What a Binder Needs on Phosphoglycerate Mutase

The target is phosphoglycerate mutase from Bacillota, and the binder is a small designed protein of 71 residues.

Target sequence: MKLYVIRHGNTDSNRLDIYNGKLLDEDINNIGIKQAQEASKKIKNLNLDLIICSPLLRTRHTCDIINSNKIKVIYDDRIEERNCGVLTNTKIDNFYYTEYWNYYSKVKIDNLETVPELFKRVNLFLDEIKKKYSGQNILLVTHGGVARAIHFYFNELPEDGQVEKYLPDNCEIREYSFN
Starting design: GRRRNSEDNTDDIEEFIADMSKDGKIRFIIEEIILLIKILEENIGNPDFAEAAIRRIRALIRLLIRVIQEQ

The two are predicted to dock like this:
């Protein structure tokens, strides 16, 4: 069973270093459209059985562009982006960005989904699809934060809990195998 | 990835606001200070982080004063 993961195409929030998250339902920009068109060339050769897409606009639009083979698409809100809470639509400030992406951080931010909370919902989703779609090749169309969570489902968490640097590029495709 | 900056260093914010009007800069910096005060309030029980947040707020106040005084 192969699992492929793609991060949605570029958005203006990505370009401007603004927190987007679950609550900002922004679309991809013209760069993001081009990225998705290039990724489509790779996607059509992957022998996919199913696409599972985040229901946010930026992931839906990316999915529509990359799905030239008309693979069945289902939507699952467990792979929506991290809820940034009060940080939504604010400029990323390096002062607390390291704490923001630390699994062990004790810093409280109003309405923020913590890294452990994000990882928990993604891990439950991955456990479910492993059982439900055994033997199938699946593409997830999702977000940078969820892509970090998926990476650490298959790989050991760093001892210091720092997961900031495991962000894929927009429309980067990662591959994993369930065992 | 992003690295943690010194609490006194406002270069990233100054670059972000560089092309804004004077009023736009003032509004943005005030909104950043308000956000940090909310975060500080939730983290009073974390003294190291609270001290860092207070230093950051002071740095933003200094930047605000400098922007207000621009010709």
């Amino acid at each position: 069973m192969k699992l492929y993961v793609i991060r949605h195409g570029n958005t203006d929030s990505n370009r401007l270093d603004i927190y987007n998250g679950k609550l900002l339902d922004e679309d991809i920009n013209n760069i993001g459209i081009k990225q998705a068109q290039e990724a489509s060339k790779k996607i059509k050769n992957l022998n996919l059985d199913l696409i599972i897409c985040s229901p946010l606009l930026r992931t839906r639009h990316t999915c529509d562009i990359i799905n030239s083979n008309k693979i069945k698409v289902i939507y699952d809100d467990r792979i929506e982006e991290r809820n940034c809470g009060v940080l939504t639509n604010t400029k990323i400030d390096n002062f607390y960005y390291t704490e923001y992406w630390n699994y062990y951080s004790k810093v409280k931010i109003d309405n923020l989904e913590t890294v452990p909370e994000l990882f928990k919902r993604v891990n439950l989703f991955l456990d479910e699809i492993k059982k439900k779609y055994s033997g199938q090749n699946i593409l997830l169309v999702t977000h940078g934060g969820v892509a970090r969570a998926i990476h650490f489902y298959f790989n050991e968490l760093p001892e210091d809990g720092q997961v900031e640097k495991y962000l894929p590029d927009n429309c980067e495709i990662r591959e994993y195998s369930f065992n | 990835g992003r690295r943690r900056n010194s609490e006194d260093n406002t270069d990233d914010i100054e670059e972000f606001i560089a092309d804004m009007s004077k009023d736009g800069k003032i509004r943005f910096i005030i909104e950043e200070i308000i956000l940090l005060i909310k975060i500080l309030e939730e983290n009073i029980g974390n003294p190291d982080f609270a001290e860092a947040a207070i230093r950051r707020i002071r740095a933003l106040i200094r930047l605000l004063i400098r922007v207000i005084q621009e010709q």

Structures and outcomes alike are computed by a structure prediction model; no assay has measured any of the binding described here.

What happens to the starting design when E42A, on the binder's second helix, is combined with A53V, on its third? Together the mutations are predicted to strengthen binding, and the pair becomes the current lead. Glu42 only grazes the target's Lys108, whereas Ala42 rests against it. Val53 stays against the target's Phe95, as Ala53 does. Perhaps the smaller residue at 42 lets the helix sit closer to Lys108, but the trial cannot say which mutation matters more.

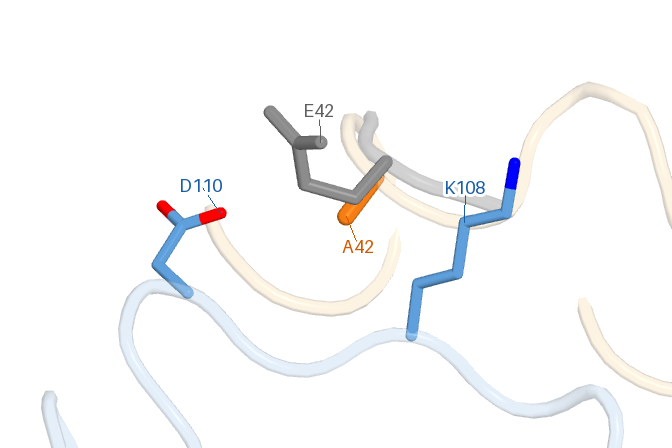
E42A in close-up, with the old side chain in gray, the new one in orange and the target's Lys108 and Asp110 in blue. Only one of the repeated predictions is pictured each time, with dashes for its possible hydrogen bonds; the discussion ignores those that don't recur across predictions.

Can the binder take larger, greasier residues at two polar positions, with N5L in the loop before the first helix and N43W on the second helix? This trial ranks far lower, and the current lead stays. In the lead, Asn5 lies against the target's Asn94, while Asn43 touches Val107 and Lys108 and hydrogen-bonds to the backbone of Lys108. With both mutations the model no longer places the binder confidently, so no new contacts can be read. A likely reason is that neither Leu nor Trp can replace the polar side chain of Asn, though the two effects cannot be separated.

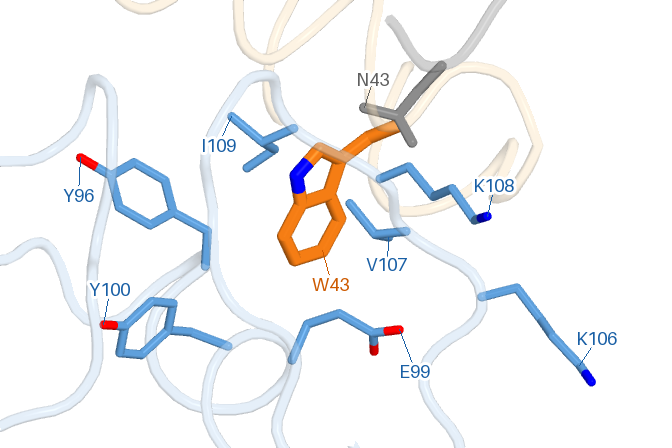
N43W in close-up, with the target's Tyr96, Glu99, Tyr100, Lys106, Val107, Lys108 and Ile109.

What if the added bulk goes where the binder is already nonpolar, as L35W on the second helix and A52W on the third? The pair is predicted to be severely damaging, and the lead is unchanged. Leu35 sits against the target's Val86, Leu87 and Thr90, and Ala52 against Phe95. Once again the placement loses its confidence. Trp is much larger than either Leu or Ala, so crowding is a plausible cause at one site or both.

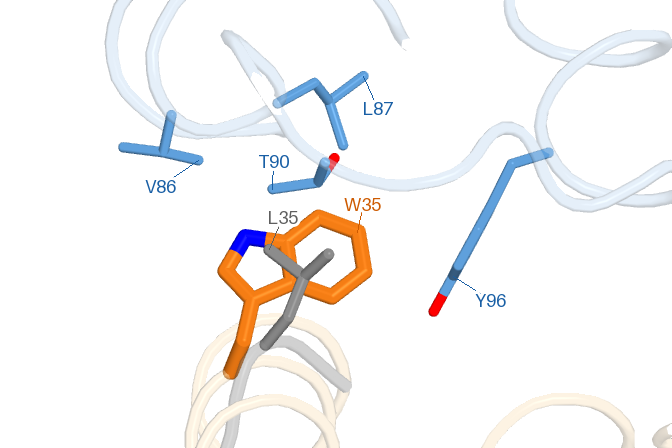
L35W in close-up, with the target's Val86, Leu87, Thr90 and Tyr96.

Does the loop need a side chain at position 5 at all? The next trial pairs N5G with V53A, which returns position 53 to its starting residue. It is predicted to weaken binding, so the lead holds. Gly5 keeps no lasting contact where Asn5 touched the target's Asn94, while Ala53 still rests against Phe95. The lost side chain at 5 may account for the drop, though V53A could contribute.

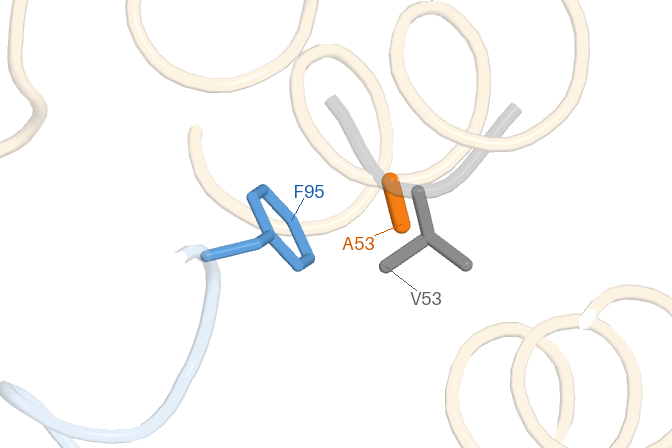
V53A in close-up, with the target's Phe95.

How does the lead respond to three mutations at once: R2E in the first loop, I39V on the second helix and A52F on the third? It ranks lower with them, and they are not kept. Arg2 forms a salt bridge with the target's Asp17 and touches Ile92, Asn94 and Tyr97; Glu2 holds none of this. Val39 slips from Tyr96 to a slight touch on Lys108, while Phe52 stays on Phe95 and Leu36 gains Tyr96. Reversing the charge at position 2 probably hurts, since Glu and Asp17 are both negative, but the other two mutations may share the blame.

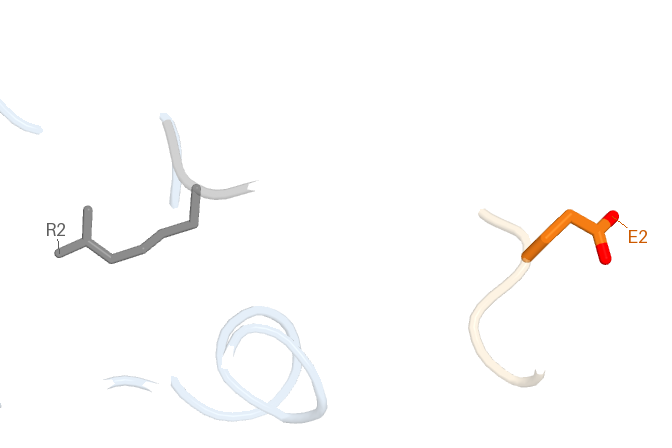
R2E in close-up, with the old binder laid onto the new pose and no target residue close enough to be drawn.

Suppose instead that E7A in the first loop, E41K on the second helix and A52G on the third go in together. What then? This trio is predicted to be helpful and becomes the current lead. Ala7 keeps the contact Glu7 had with the target's Phe95, position 41 has no lasting contact before or after, and Gly52 touches Phe95 only lightly. Phe49 now also reaches Tyr96. One inference is that a charged Glu gains little beside an aromatic ring, so Ala can replace it cheaply; which mutation brings the gain remains open.

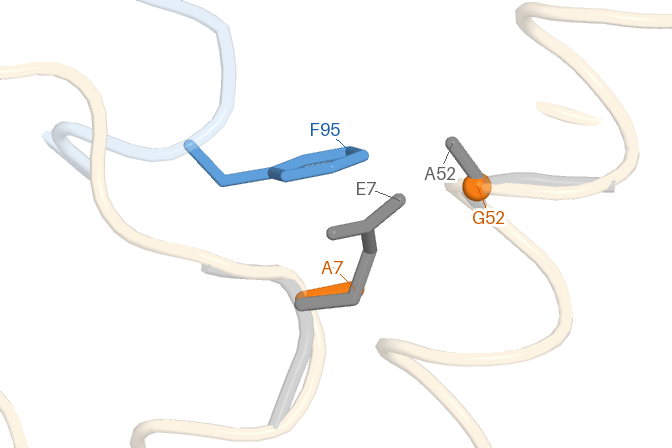
E7A and A52G in close-up, with the target's Phe95.

Is the large aromatic residue at position 28 needed? F28V, on the second helix, is tried with V53A on the third. The result is predicted to be about even with the lead, which stays as it was. Phe28 lies against the target's Lys91, and Val28 loses that contact. Ala53 rests on Phe95 more firmly than Val53 does, and Arg2, Asp12 and Phe16 pick up contacts with Asp17, Asn94 and Ile18. These small gains may offset the loss at 28.

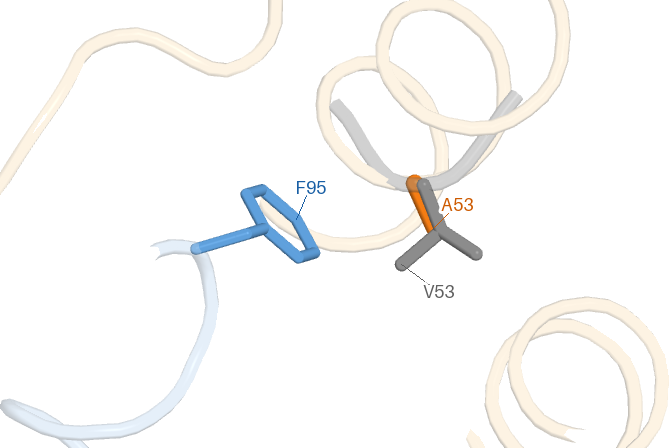
V53A in close-up, with the target's Phe95.

What does the charge at position 32 do? D23E and E32H, both on the second helix, are tested together. The pair is predicted to be advantageous, and it is carried forward as the new lead. Position 23 touches nothing lasting in either form. Glu32 sits near the target's Asp93, negative beside negative, whereas His32 rests against Asp93 and hydrogen-bonds to it. Relief of that repulsion is a reasonable explanation, with the caveat that D23E came along too.

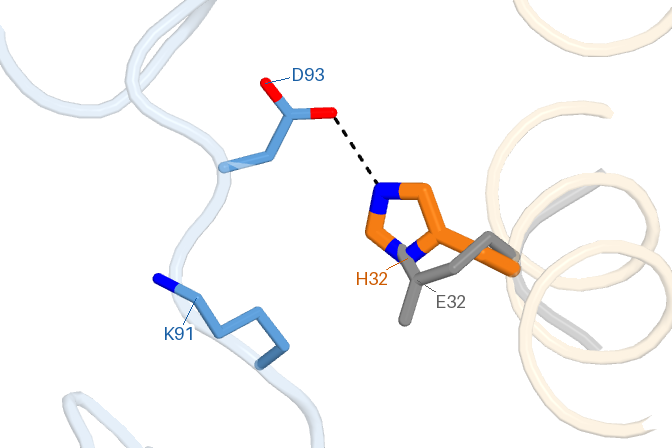
E32H in close-up, with the target's Lys91 and Asp93.

And if that position is turned back? H32E is now combined with G52A on the third helix, restoring the starting residue at both sites. The double mutant is predicted to weaken binding, and the lead remains. Glu32 again faces Asp93 with like charge. Ala52 makes fuller contact with Phe95, yet Arg2 loses its salt bridge with Asp17 and its touch on Ile92, and Asn5 leaves Asn94. The returning repulsion fits the result, although G52A is not ruled out as a cause.

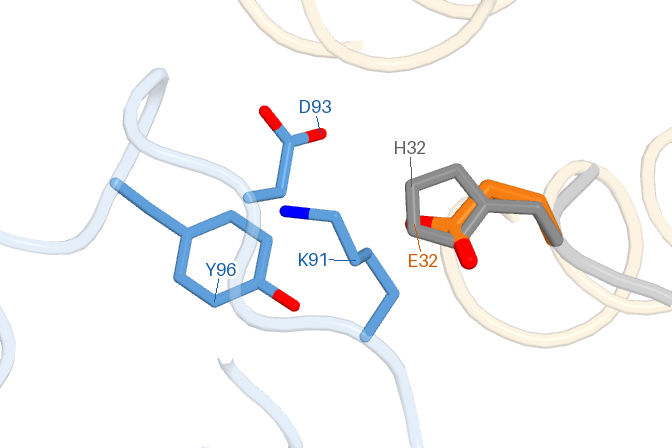
H32E in close-up, with the target's Lys91, Asp93 and Tyr96.

Would a neutral polar residue do as well as His at 32? H32Q is tried with N5R in the first loop and N46D in the loop between the second and third helices. The trial ranks lower, and the lead stands. Gln32 loses Asp93 and only brushes Lys91. Arg5 gives up the backbone-to-backbone hydrogen bond with Asn94 that Asn5 makes, and Asp46 drops slight touches on Lys106 and Val107. Losing polar contacts at both 5 and 32 probably costs binding, in shares that cannot be told apart.

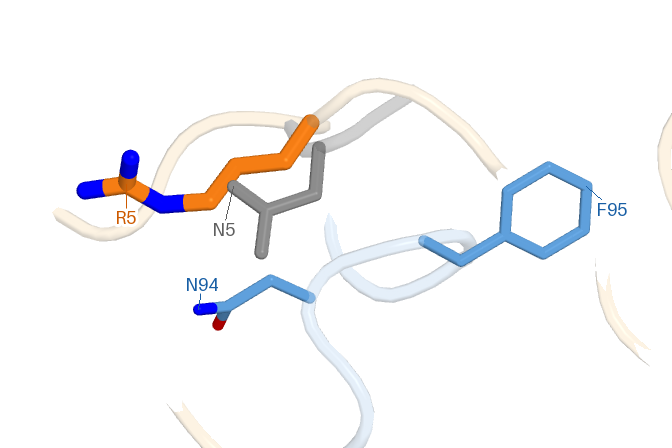
N5R in close-up, with the target's Asn94 and Phe95.

Can both Phe residues near Lys91 be replaced, with F16N on the first helix and F28L on the second? Together they are predicted to be harmful, and neither is kept. Phe16 lies against the target's Ile18 and Lys91; Asn16 makes only slight touches on Asp17, Lys91 and Ile92. Leu28, by contrast, keeps the contact with Lys91. The smaller, polar Asn is therefore the likelier weak point, though this is not isolated.

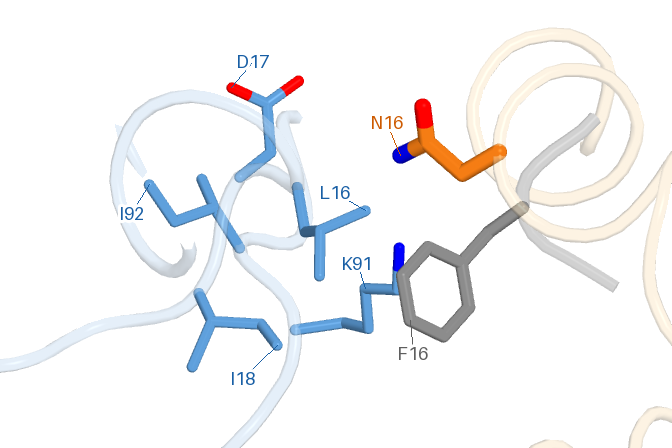
F16N in close-up, with the target's Leu16, Asp17, Ile18, Lys91 and Ile92.

Could His stand in for Arg at position 2, and Phe for Asn at position 43? R2H and N43F are made together, and the design ranks far lower, leaving the lead in place. His2 keeps none of Arg2's contacts, which include the salt bridge with Asp17 and a hydrogen bond to Asn94. Phe43 still touches Val107 but loses Lys108 and the hydrogen bond to its backbone. Phe has no polar group in its side chain to make that bond, which may explain part of the fall.

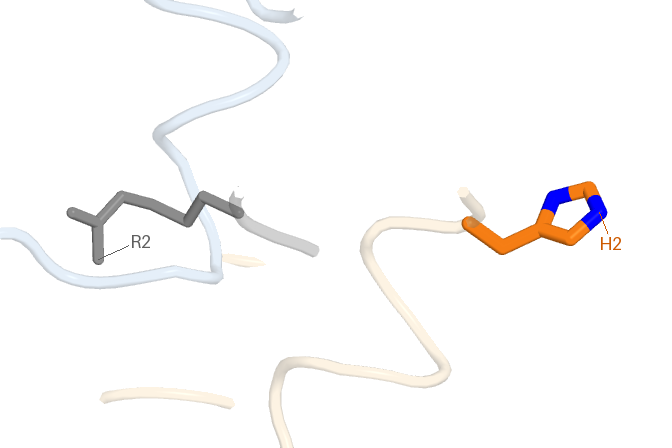
R2H in close-up, with the old binder laid onto the new pose and no target residue close enough to be drawn.

Does a new hydrogen bond at the center of the second helix help? L36Y is tested alongside I13V on the first helix. The pair is predicted to weaken binding, so the lead is unchanged. Tyr36 gains a great deal on paper: a hydrogen bond to Asp93 and contact with Asp93, Phe95 and Tyr96, where Leu36 has only Tyr96. Meanwhile Asn5 and Phe16 lose contacts with Asn94 and Ile18, and Asp12 loses its hydrogen bond to the backbone of Asn94. The larger Tyr may push the binder out of its better placement.

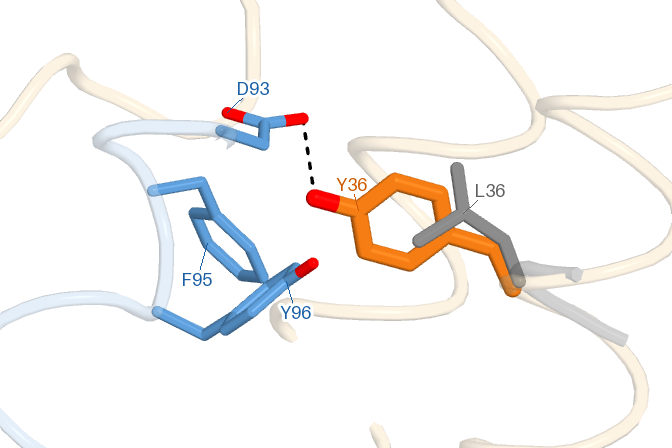
L36Y in close-up, with the target's Asp93, Phe95 and Tyr96.

What if position 32 carries a full positive charge, as H32K, with I13E on the first helix and F49L on the third? The three are predicted to be badly damaging, and the lead holds. Lys32 does form a salt bridge with the target's Asp93. But Glu13 brings a like charge near that same Asp93, and Leu49 keeps Val107 while losing Phe95 and Tyr96. Losing the aromatic ring at 49 may outweigh the new salt bridge, but three changes at once leave this uncertain.

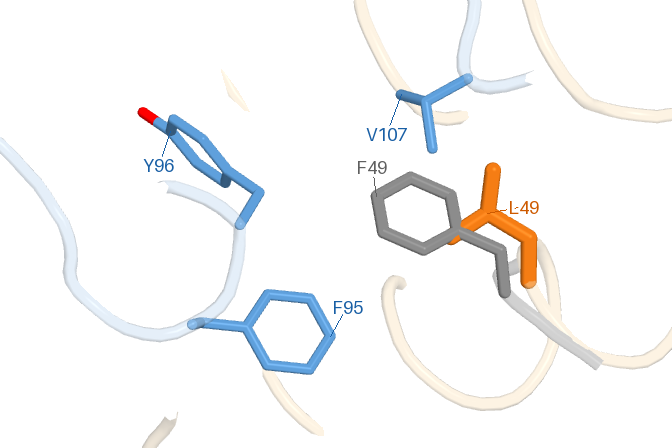
F49L in close-up, with the target's Phe95, Tyr96 and Val107.

Then will another aromatic residue serve at position 49? F49Y is tried with I39L on the second helix. Even so, the design ranks below the lead and is set aside. Leu39 stays on the target's Tyr96, as Ile39 does, but Tyr49 touches Glu99 and Val107 instead of Phe95, Tyr96 and Val107. The added hydroxyl makes Tyr more polar, which may suit this nonpolar contact less well.

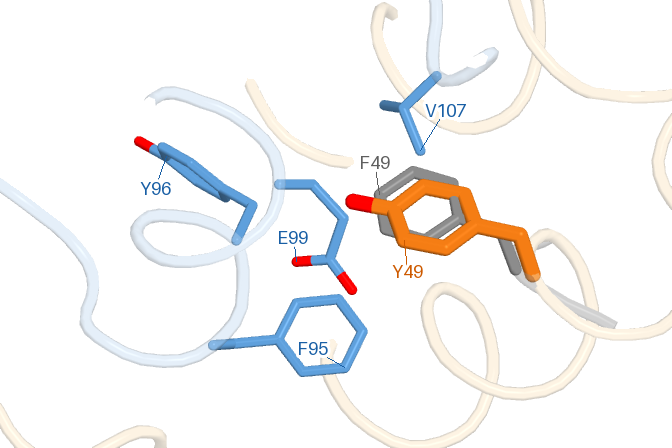
F49Y in close-up, with the target's Phe95, Tyr96, Glu99 and Val107.

How much does the first helix depend on its exact side chains? D12Q and F16D change two of its contact residues together. The pair is predicted to be tolerated, ranking about level with the lead, which stays. Asp12 sits near Asp93 with like charge; Gln12 removes that charge and hydrogen-bonds to the backbones of Ile92 and Asn94. Asp16 gives up Ile18 but forms a salt bridge with Lys91. Opposite charges may pay for the lost nonpolar contact.

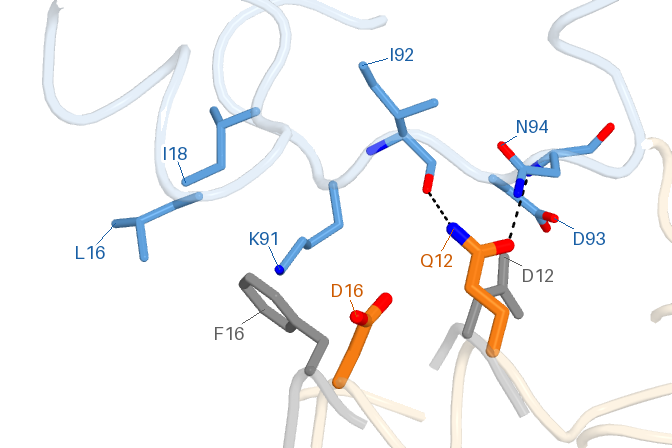
D12Q and F16D in close-up, with the target's Leu16, Ile18, Lys91, Ile92, Asp93 and Asn94.

Is the Arg at position 4 worth its salt bridge? R4V, in the first loop, is paired with F28T on the second helix. The combination is predicted to strengthen binding and becomes the current lead. That is surprising from the contacts: Arg4 has a salt bridge with the target's Glu99 and a hydrogen bond to the backbone of Phe95, while Val4 merely rests on Thr98. Thr28 loses Lys91, and Phe49 loses Phe95. The contacts do not explain the gain.

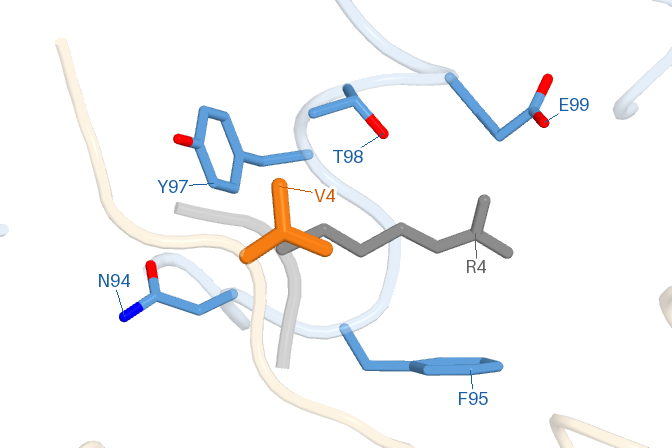
R4V in close-up, with the target's Asn94, Phe95, Tyr97, Thr98 and Glu99.

Finally, what do F16Y on the first helix, N43F on the second and G52E on the third do together? The triple mutant is predicted to be strongly harmful, and the lead stays. Tyr16 keeps Lys91 but loses Ile18. Phe43 again keeps Val107 and loses Lys108 with its backbone hydrogen bond. Glu52 lies more fully against Phe95. The missing polar group at 43 is a plausible cause, but not a proven one.

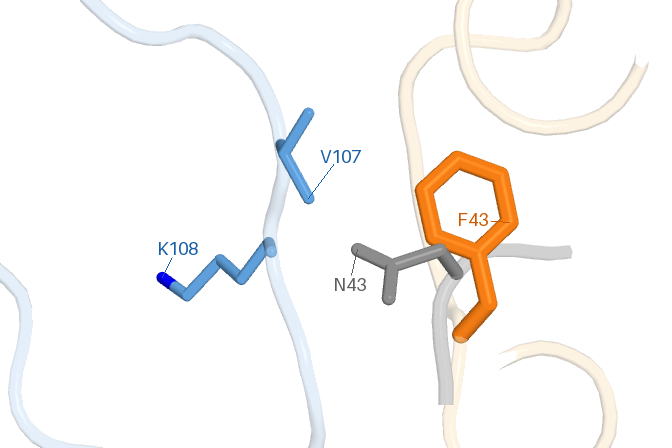
N43F in close-up, with the old binder laid onto the new pose and the target's Val107 and Lys108.

The overall best is therefore the lead that R4V and F28T complete, together with E7A, D23E, E32H, E41K, E42A, A52G and A53V. It is predicted to bind far better than the starting design.

Final design: GRRVNSADNTDDIEEFIADMSKEGKIRTIIEHIILLIKILKANIGNPDFAEGVIRRIRALIRLLIRVIQEQ

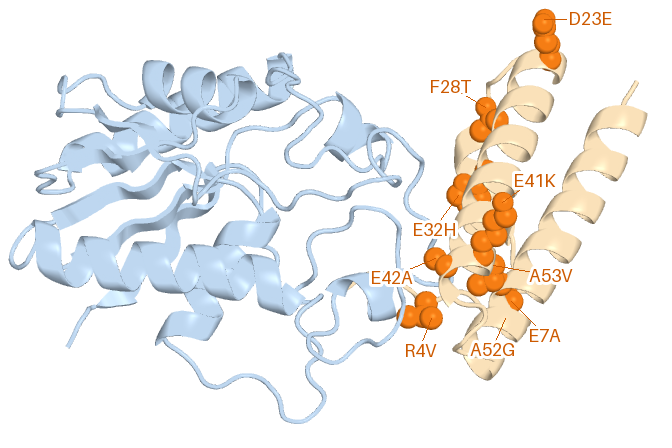
The whole final complex, with the target in pale blue, the binder in pale orange and the side chains that differ from the start as orange spheres.

What does this target want from a binder? The predictions favor Arg at position 2, facing Asp17 and Asn94, and Asn at 5 and 43, where polar contacts meet Asn94 and the backbone of Lys108. Every replacement tried at these three sites ranks lower, though always in company. They also favor nonpolar residues at 35, 36 and 39, and Phe at 49, against the patch running from Val86 and Leu87 to Tyr96 and Val107. Near Asp93, His at 32 ranks above Glu, Gln and Lys in the combinations tried, so negative charge there is best avoided, and a salt bridge alone is no guarantee.

Small residues look suitable at 7, 42 and 52, while 53 accepts Ala or Val. Position 16 is less strict: Asp is tolerated beside D12Q, but Asn and Tyr appear only in weaker designs. Phe at 28 seems dispensable. Above all, the predictions advise against bulky aromatic residues at 35, 43 and 52, and against counting contacts as if each were a gain. Since most mutations were tested in groups, these are leanings rather than rules.